# Designing a minibinder for a THIF-type NAD/FAD binding fold protein

The target is a THIF-type NAD/FAD binding fold domain-containing protein from the Bacillus cereus group.

Target sequence: MIQLYPFNVDIPIHIVQVGTGGTGSLVAQYVAQQMVTSRITEIKGILADADSIEEKNLRNQYFIKNEIGKKKADVLAKRYSNPFGIDLRSYSEEYIETTDLLMKLFDSLKVNNKKESIKILISCVDNNCAIRS

Starting binder sequence: SLEEFLEELEKNKNVRLVEIRGEPFLVFEVKNIEDFRRIFDIILKGYRGDIYRALKRYLRRNRQ

Nothing here is measured: all structures and effects on binding are computational predictions.

## Helix 2 and its surroundings

Q: Is D41S+K45R predicted to be favourable or unfavourable for binding?

A: Neither; it looks neutral. In the binder's helix 2, Asp41 only grazes target Tyr30 and Gln34, and Lys45 grazes Gln34. Ser41 still brushes Tyr30, while Arg45 finds no lasting partner. There is probably little to lose here, and the starting design remains the current lead.

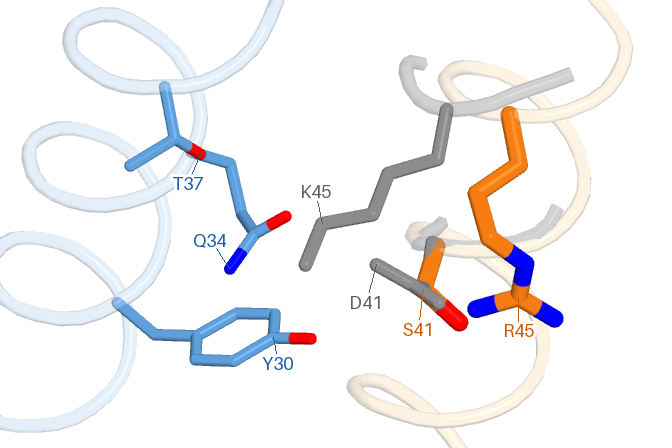
D41S+K45R near target Tyr30, Gln34 and Thr37, with old side chains gray, new ones orange and target residues blue. Throughout, dashed lines are the polar contacts of just the one model drawn; only those that persist from model to model count as bonds in the text.

Q: What happens to predicted binding if we go with K45N+R48G?

A: It is roughly unchanged, so the current lead stays. Asn45 gives up the faint contact with target Gln34. In the loop after helix 2, Arg48 has no regular partner, and Gly48 only skims target Val9, Ile11 and Ile118. Neither positive charge seems necessary.

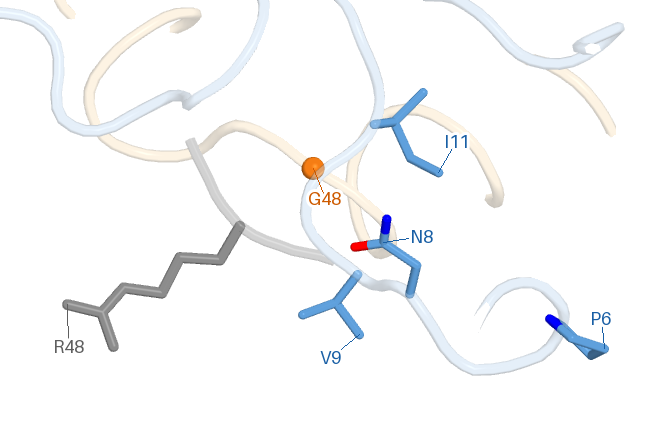
R48G near target Pro6, Asn8, Val9 and Ile11.

Q: Does F25P+K45Q make this a better binder in the predictions?

A: No, a far worse one, and it is dropped. Phe25, in binder strand 2, lies against target Met103, Phe106 and Lys119; Pro25 keeps only Lys119. Gln45 loses touch with target Gln34, as earlier replacements do harmlessly. The binder shifts, its Tyr52 leaving target Ile11 and Ile118. Proline is the likely culprit: with its constrained backbone and missing amide hydrogen, it may distort a strand that pairs with the target.

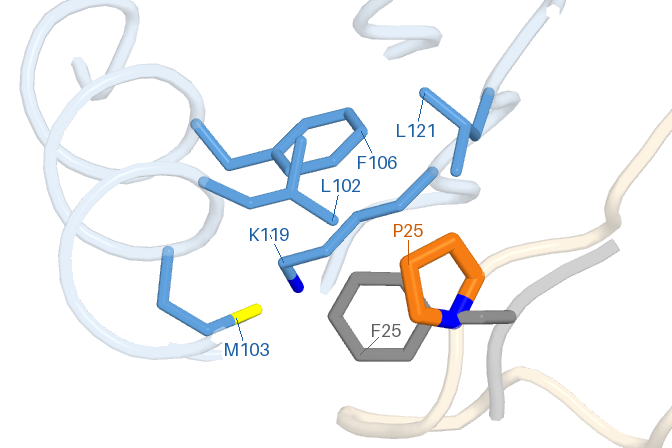
F25P among target Leu102, Met103, Phe106, Lys119 and Leu121.

Q: How does the E29K+F40N variant stack up against the current lead on predicted binding?

A: Behind it, so neither swap is kept. Strand position 29 only brushes target Ser123 with either charge. Phe40, in helix 2, nestles among target Tyr30, Val31, Gln34 and Ile120, whereas Asn40 reaches only Tyr30, albeit with a hydrogen bond. Binder Leu44 also loses target Gln34. A small polar group probably cannot cover this largely hydrophobic patch, though the swaps are not tested separately.

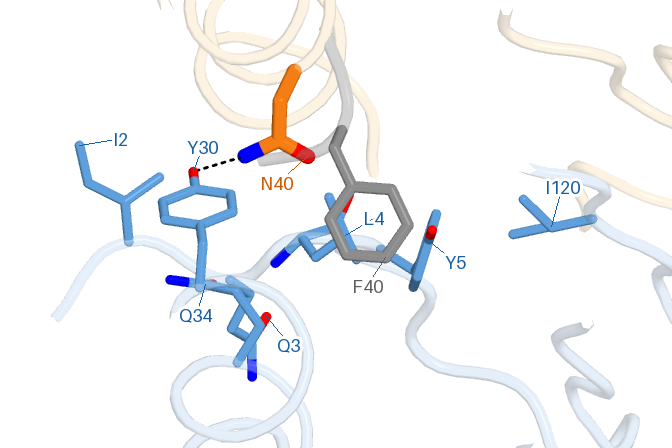
F40N with target Tyr30, Gln34, Ile120 and the stretch from Ile2 to Tyr5.

## The strands and the region around helix 3

Q: Does L26I+R48S bring about stronger predicted binding than that of the current lead?

A: Yes, and this variant becomes the current lead. In binder strand 2, Ile26 keeps the backbone hydrogen bonds to target Lys119 and Leu121, though it loses leucine's contact with Ile120. Unlike the idle Arg48, Ser48 hydrogen-bonds to the backbone of target Ile11 and rests against Ile11, Ile13 and Ile40. Serine may fit the loop better, and isoleucine's beta-branched shape suits strands; either could contribute.

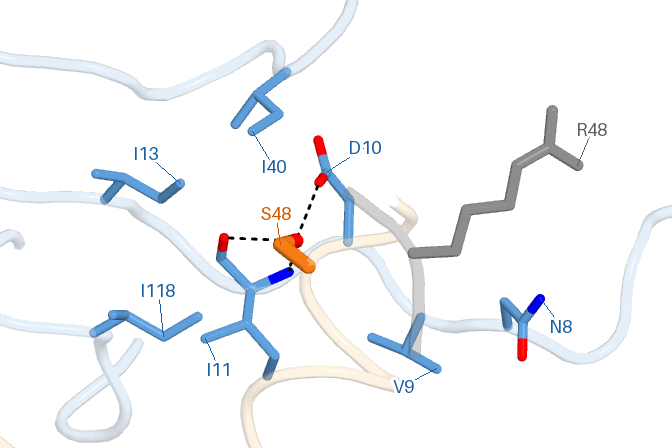
R48S near target Val9, Asp10, Ile11, Ile13, Ile40 and Ile118.

Q: Could E23Q+Y52T weaken the modelled interaction with the target?

A: Yes, it likely does, and the variant is set aside. Glu23, in strand 2, forms salt bridges with target Lys110 and Lys119; uncharged Gln23 stays against Lys119 with a hydrogen bond instead. Tyr52, in helix 3, spans target Ile11, Glu116, Ser117 and Ile118, but Thr52 reaches only Glu116. Binder Ser48 also lets go of target Ile11 and Ile13. Lost charge pairing or lost ring coverage could be responsible.

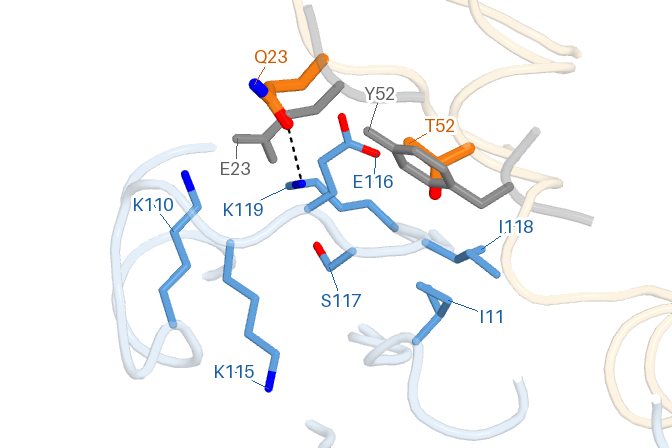
E23Q+Y52T near target Ile11, Lys110 and the stretch from Lys115 to Lys119.

Q: Is I20T+I43L expected to be favourable or unfavourable for binding?

A: Neither, and the current lead stands. Ile20, in strand 1, leans on target Met103, which the smaller, more polar Thr20 scarcely reaches. Helix position 43 only grazes target Ile120 before and after. Both sites appear peripheral.

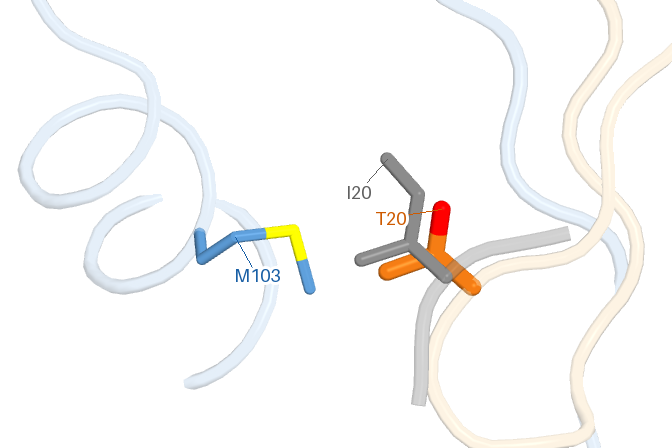
I20T beside target Met103.

Q: What happens to modelled binding with R37L+Y52V?

A: It gets weaker, so the variant is dropped. In helix 2, Leu37 stays against target Tyr30 but lacks the backbone hydrogen bond seen with Arg37. Val52 keeps target Ile11 and Ile118 while losing Glu116 and Ser117, and binder Ser48 again comes away from Ile11 and Ile13. Both small replacements for Tyr52 accompany weaker predictions, suggesting that its ring's reach matters, although neither is tested alone.

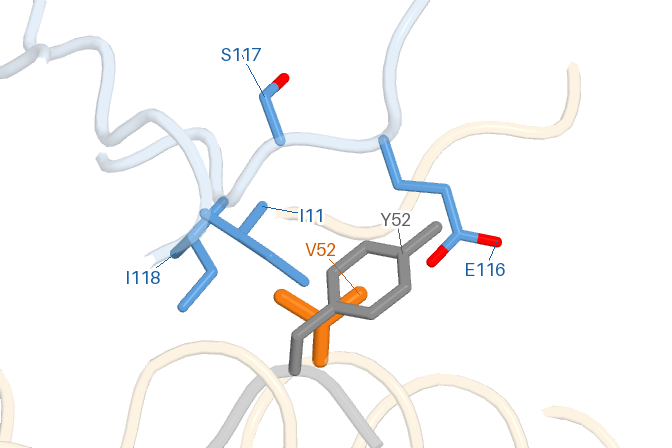
Y52V near target Ile11, Glu116, Ser117 and Ile118.

Q: Does F25V+F28I make this a better binder, as modelled?

A: Yes, and it becomes the current lead. In strand 2, Val25 keeps target Phe106 and Lys119 but loses Met103. Ile28 keeps Ile120 and the backbone bonds to Leu121 and Ser123, but loses Ile122. Binder Ile20, Glu23 and Val30 gain packing against target Thr99, Met103 and Ser123 respectively, while binder Phe40 loses Ile120 and Ser48 loses Ile11. Replacing bulky rings with strand-favouring side chains may help the paired strands settle together. Ser48's hydrogen bond appears dispensable.

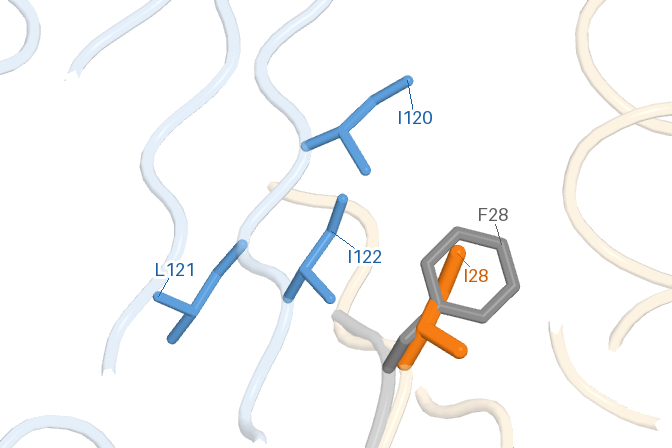
F28I beside target Ile120, Leu121 and Ile122.

## Helix 2 and the binder's loops

Q: How does R37K+I43V stack up against the current lead on computed binding?

A: Roughly level, and it is not adopted. Lys37 lies against target Tyr30 as Arg37 does, probably because both offer a long aliphatic stem. Val43, like Ile43, hardly reaches target Ile120. Binder Ile26 regains contact with Ile120, without evident benefit.

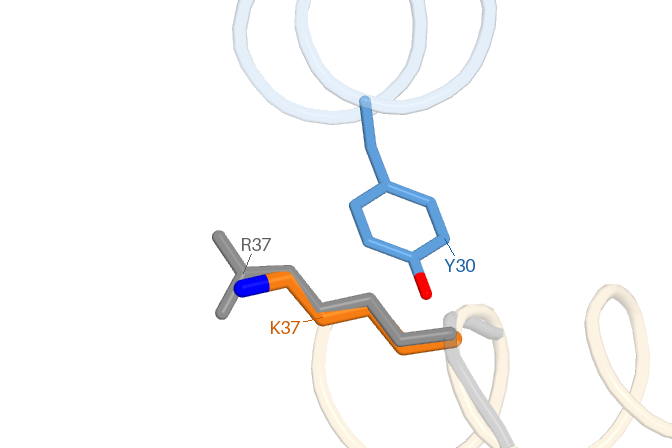
R37K against target Tyr30.

Q: Does R37K+K56R bring about stronger computed binding?

A: No; it matches the current lead, which stays. Lys37 again preserves the contact with target Tyr30. Position 56, in helix 3, has no consistent target partner as lysine or arginine, and both swaps conserve charge.

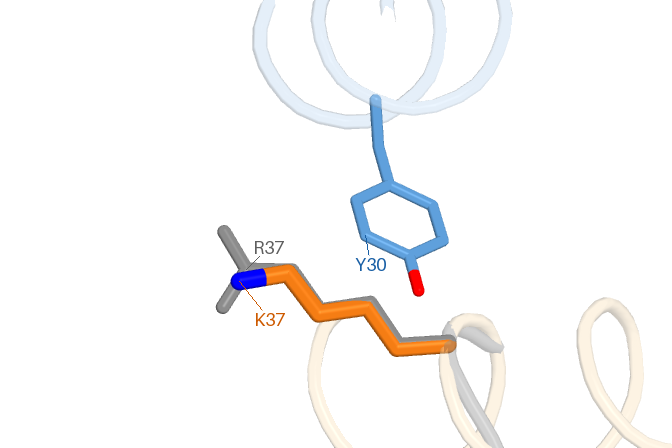
R37K beside the ring of target Tyr30.

Q: Could L44F+G49I weaken the predicted interaction?

A: Yes, it likely does, and both swaps are discarded. Leu44, in helix 2, touches target Gln34; Phe44 adds Ile13, Ser38, Ile40 and Ile43. Loop residue Gly49 skims target Val9 and Ile11, whereas Ile49 presses against Val9 and Glu116. Meanwhile, binder Glu23 loses target Met103 and binder Ile51 loses Ile118. More contact need not mean a better fit: the bulk may crowd the interface, or the loop may need glycine's flexibility.

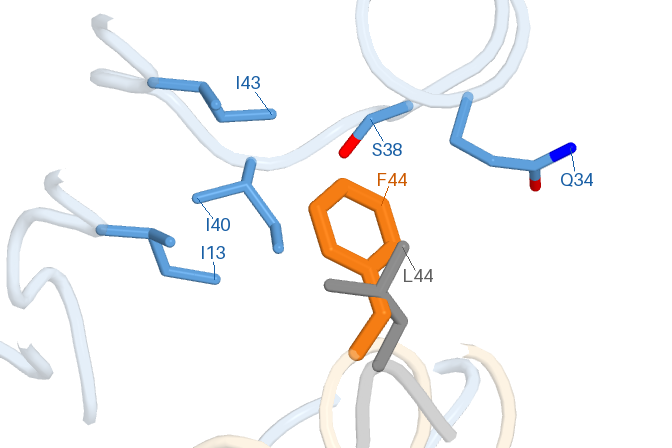
L44F among target Ile13, Gln34, Ser38, Ile40 and Ile43.

Q: Is R21K+R37K predicted to be favourable or unfavourable?

A: Neither, leaving the current lead in place. In the loop between the binder's strands, Lys21 preserves arginine's salt bridge to target Asp100 and its contact with Met103, though it no longer packs against Asp100. Lys37 still meets target Tyr30. Either long, positive side chain seems to serve.

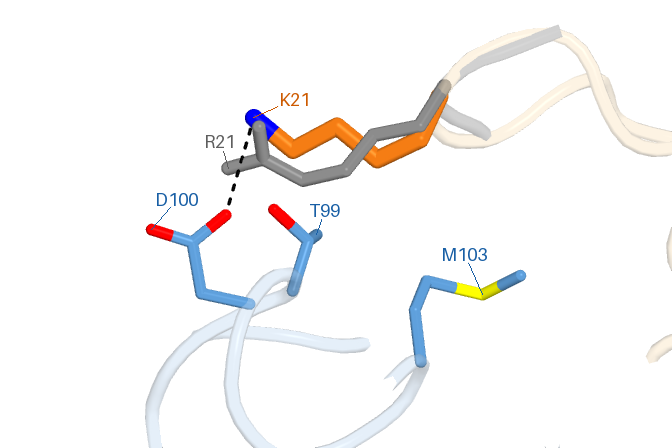
R21K near target Thr99, Asp100 and Met103.

Q: What happens to predicted binding if we go with R16K+F36L?

A: It weakens, so the variant is dropped. Arg16, in strand 1, only brushes target Ile131, and Lys16 loses that touch. Phe36, in helix 2, sits among target Val27, Tyr30, Val31 and Ile122; Leu36 misses Val31. Neighbouring contacts rearrange, with binder Ile33 trading target Val27 for Tyr30 and binder Asp41 losing a hydrogen bond to Tyr30. Leucine probably underfills this hydrophobic site, though an effect of R16K cannot be excluded.

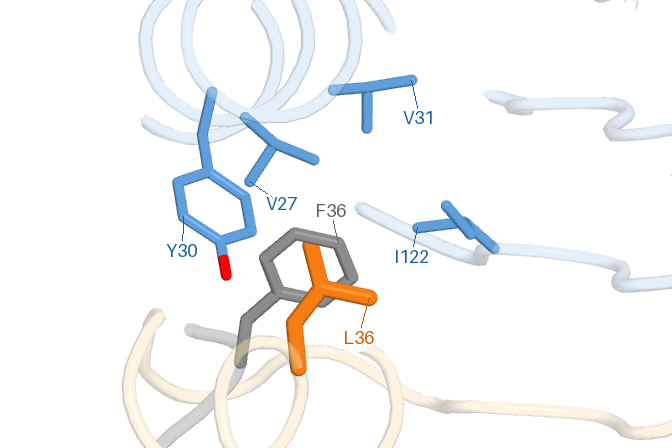
F36L among target Val27, Tyr30, Val31 and Ile122.

## The paired strand and its flanking contacts

Q: Does E23Y+V25T make this a better binder in the predictions?

A: No, it is about the same and is not kept. Tyr23 retains contact with target Met103 and Lys119, exchanging the Lys119 salt bridge for a hydrogen bond to Lys110. Thr25 keeps Lys119 but loses Phe106, and binder Pro24 gains a backbone bond to Lys119. Position 23 apparently need not be acidic. Threonine's contacts resemble proline's, suggesting that proline's problem lies in the backbone.

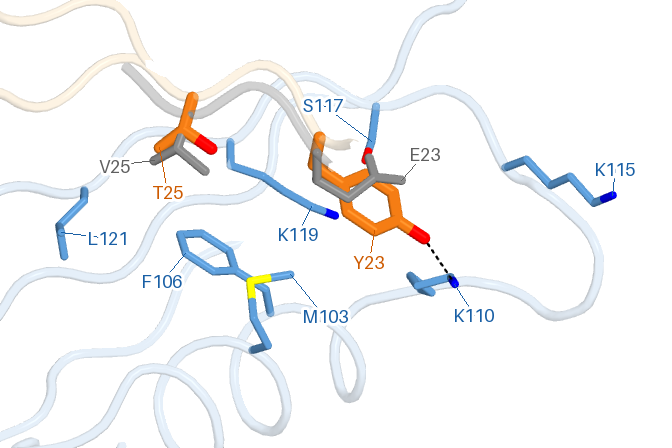
E23Y+V25T near target Met103, Phe106, Lys110 and Lys119.

Q: How does I33V+R37K stack up against the current lead on predicted binding?

A: About even, so nothing carries forward. Binder Ile33, in helix 2, touches target Leu26 and Val27; the shorter Val33 keeps only Leu26. Lys37 holds on to target Tyr30. This edge of the hydrophobic patch seems to tolerate trimming.

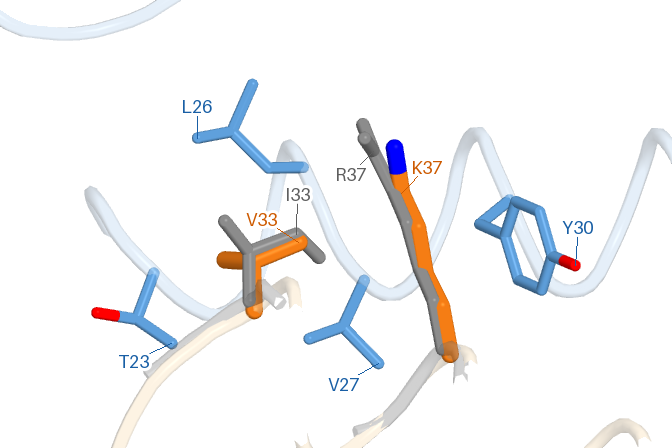
I33V+R37K near target Thr23, Leu26, Val27 and Tyr30.

Q: Does I28L+I51F bring about stronger modelled binding?

A: No; it matches the current lead, which is retained. Leu28 preserves the contact with target Ile120 and the backbone bonds to Leu121 and Ser123, so beta-branching seems optional here. In helix 3, Phe51 meets target Ile118 just as Ile51 does, the ring finding no new partner. Binder Val30 loses its packing against target Ser123 at no apparent cost.

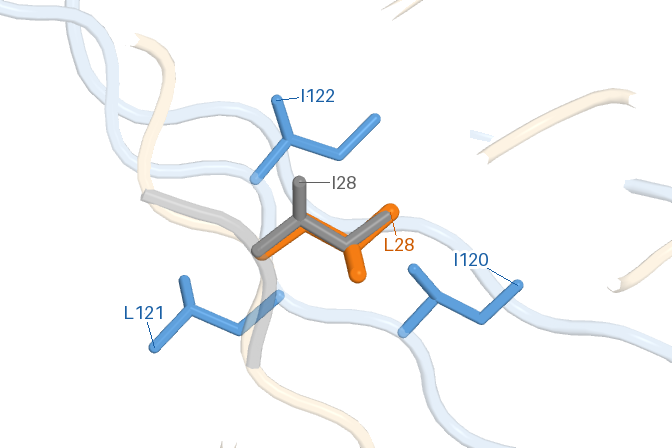
I28L beside target Ile120, Leu121 and Ile122.

Q: Could V27I+I51L weaken the computed interaction?

A: Unlikely; it should strengthen it, and this variant becomes the current lead. In binder strand 2, Ile27 keeps valine's contact with target Leu121 but loses Ile131. Leu51 rests on target Ile118, as isoleucine does. These contacts do not explain the gain. Leucine's greater preference for helices might help, but the swaps are not separated.

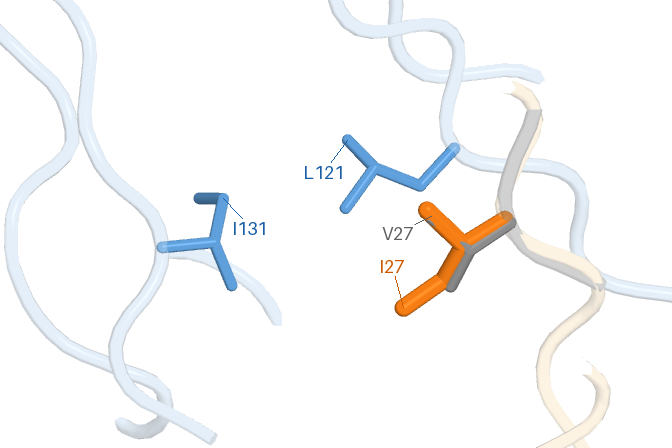
V27I near target Leu121 and Ile131.

Q: Is R21K+I27L expected to be favourable or unfavourable for binding?

A: Neither; it looks neutral and is not adopted. Lys21 keeps the salt bridge to target Asp100 and the contact with Met103, while its packing moves from Asp100 to Thr99. Binder Leu27 meets target Leu121 as Ile27 does. Both swaps conserve the chemistry these sites appear to use.

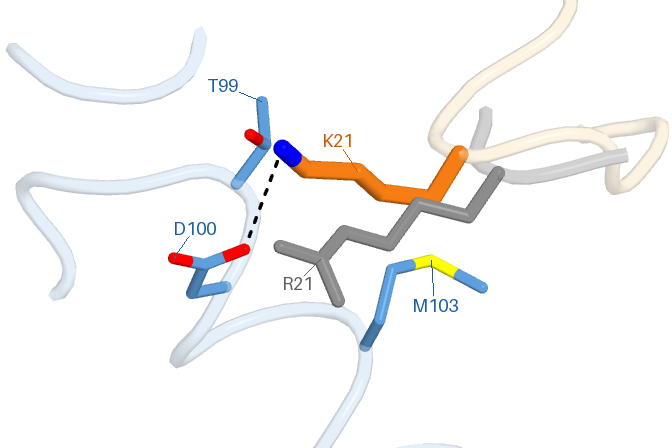
R21K beside target Thr99, Asp100 and Met103.

## What the target wants from a binder

The best design combines L26I+R48S, F25V+F28I and V27I+I51L. It is predicted to bind far better than the start, with a confidently modelled interface.

Final binder sequence: SLEEFLEELEKNKNVRLVEIRGEPVIIIEVKNIEDFRRIFDIILKGYSGDLYRALKRYLRRNRQ

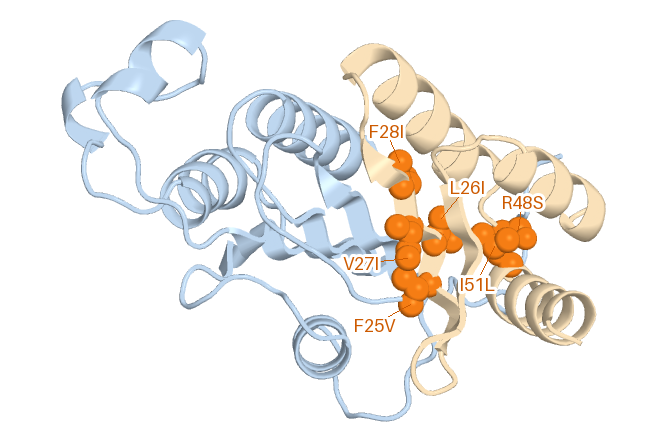
The final complex, with the target pale blue, the binder pale orange and side chains that differ from the start shown as orange spheres.

The predictions favour a binder strand whose residues 26, 28 and 30 pair through their backbones with target Lys119, Leu121 and Ser123. Medium-sized aliphatic side chains suit binder positions 25 to 28, with threonine tolerated at 25 and leucine at 27 and 28.

They also favour aromatic rings at binder positions 36 and 40, covering the patch around target Val27, Tyr30 and Val31. Binder Tyr47, which is never varied, and Tyr52 cover the region around target Ile11 and Ile118. Nearby, the best design has serine at 48 and leucine at 51. At the rim, arginine or lysine serves at binder position 21, opposite target Asp100, and at 37, against target Tyr30. Positions 43, 45 and 56 seem to matter little.

The predictions argue against proline in the pairing strand, smaller side chains at 36, 40 or 52, and added bulk at 44 and 49 together. Because every variant carries paired swaps, these preferences for individual positions remain inferences.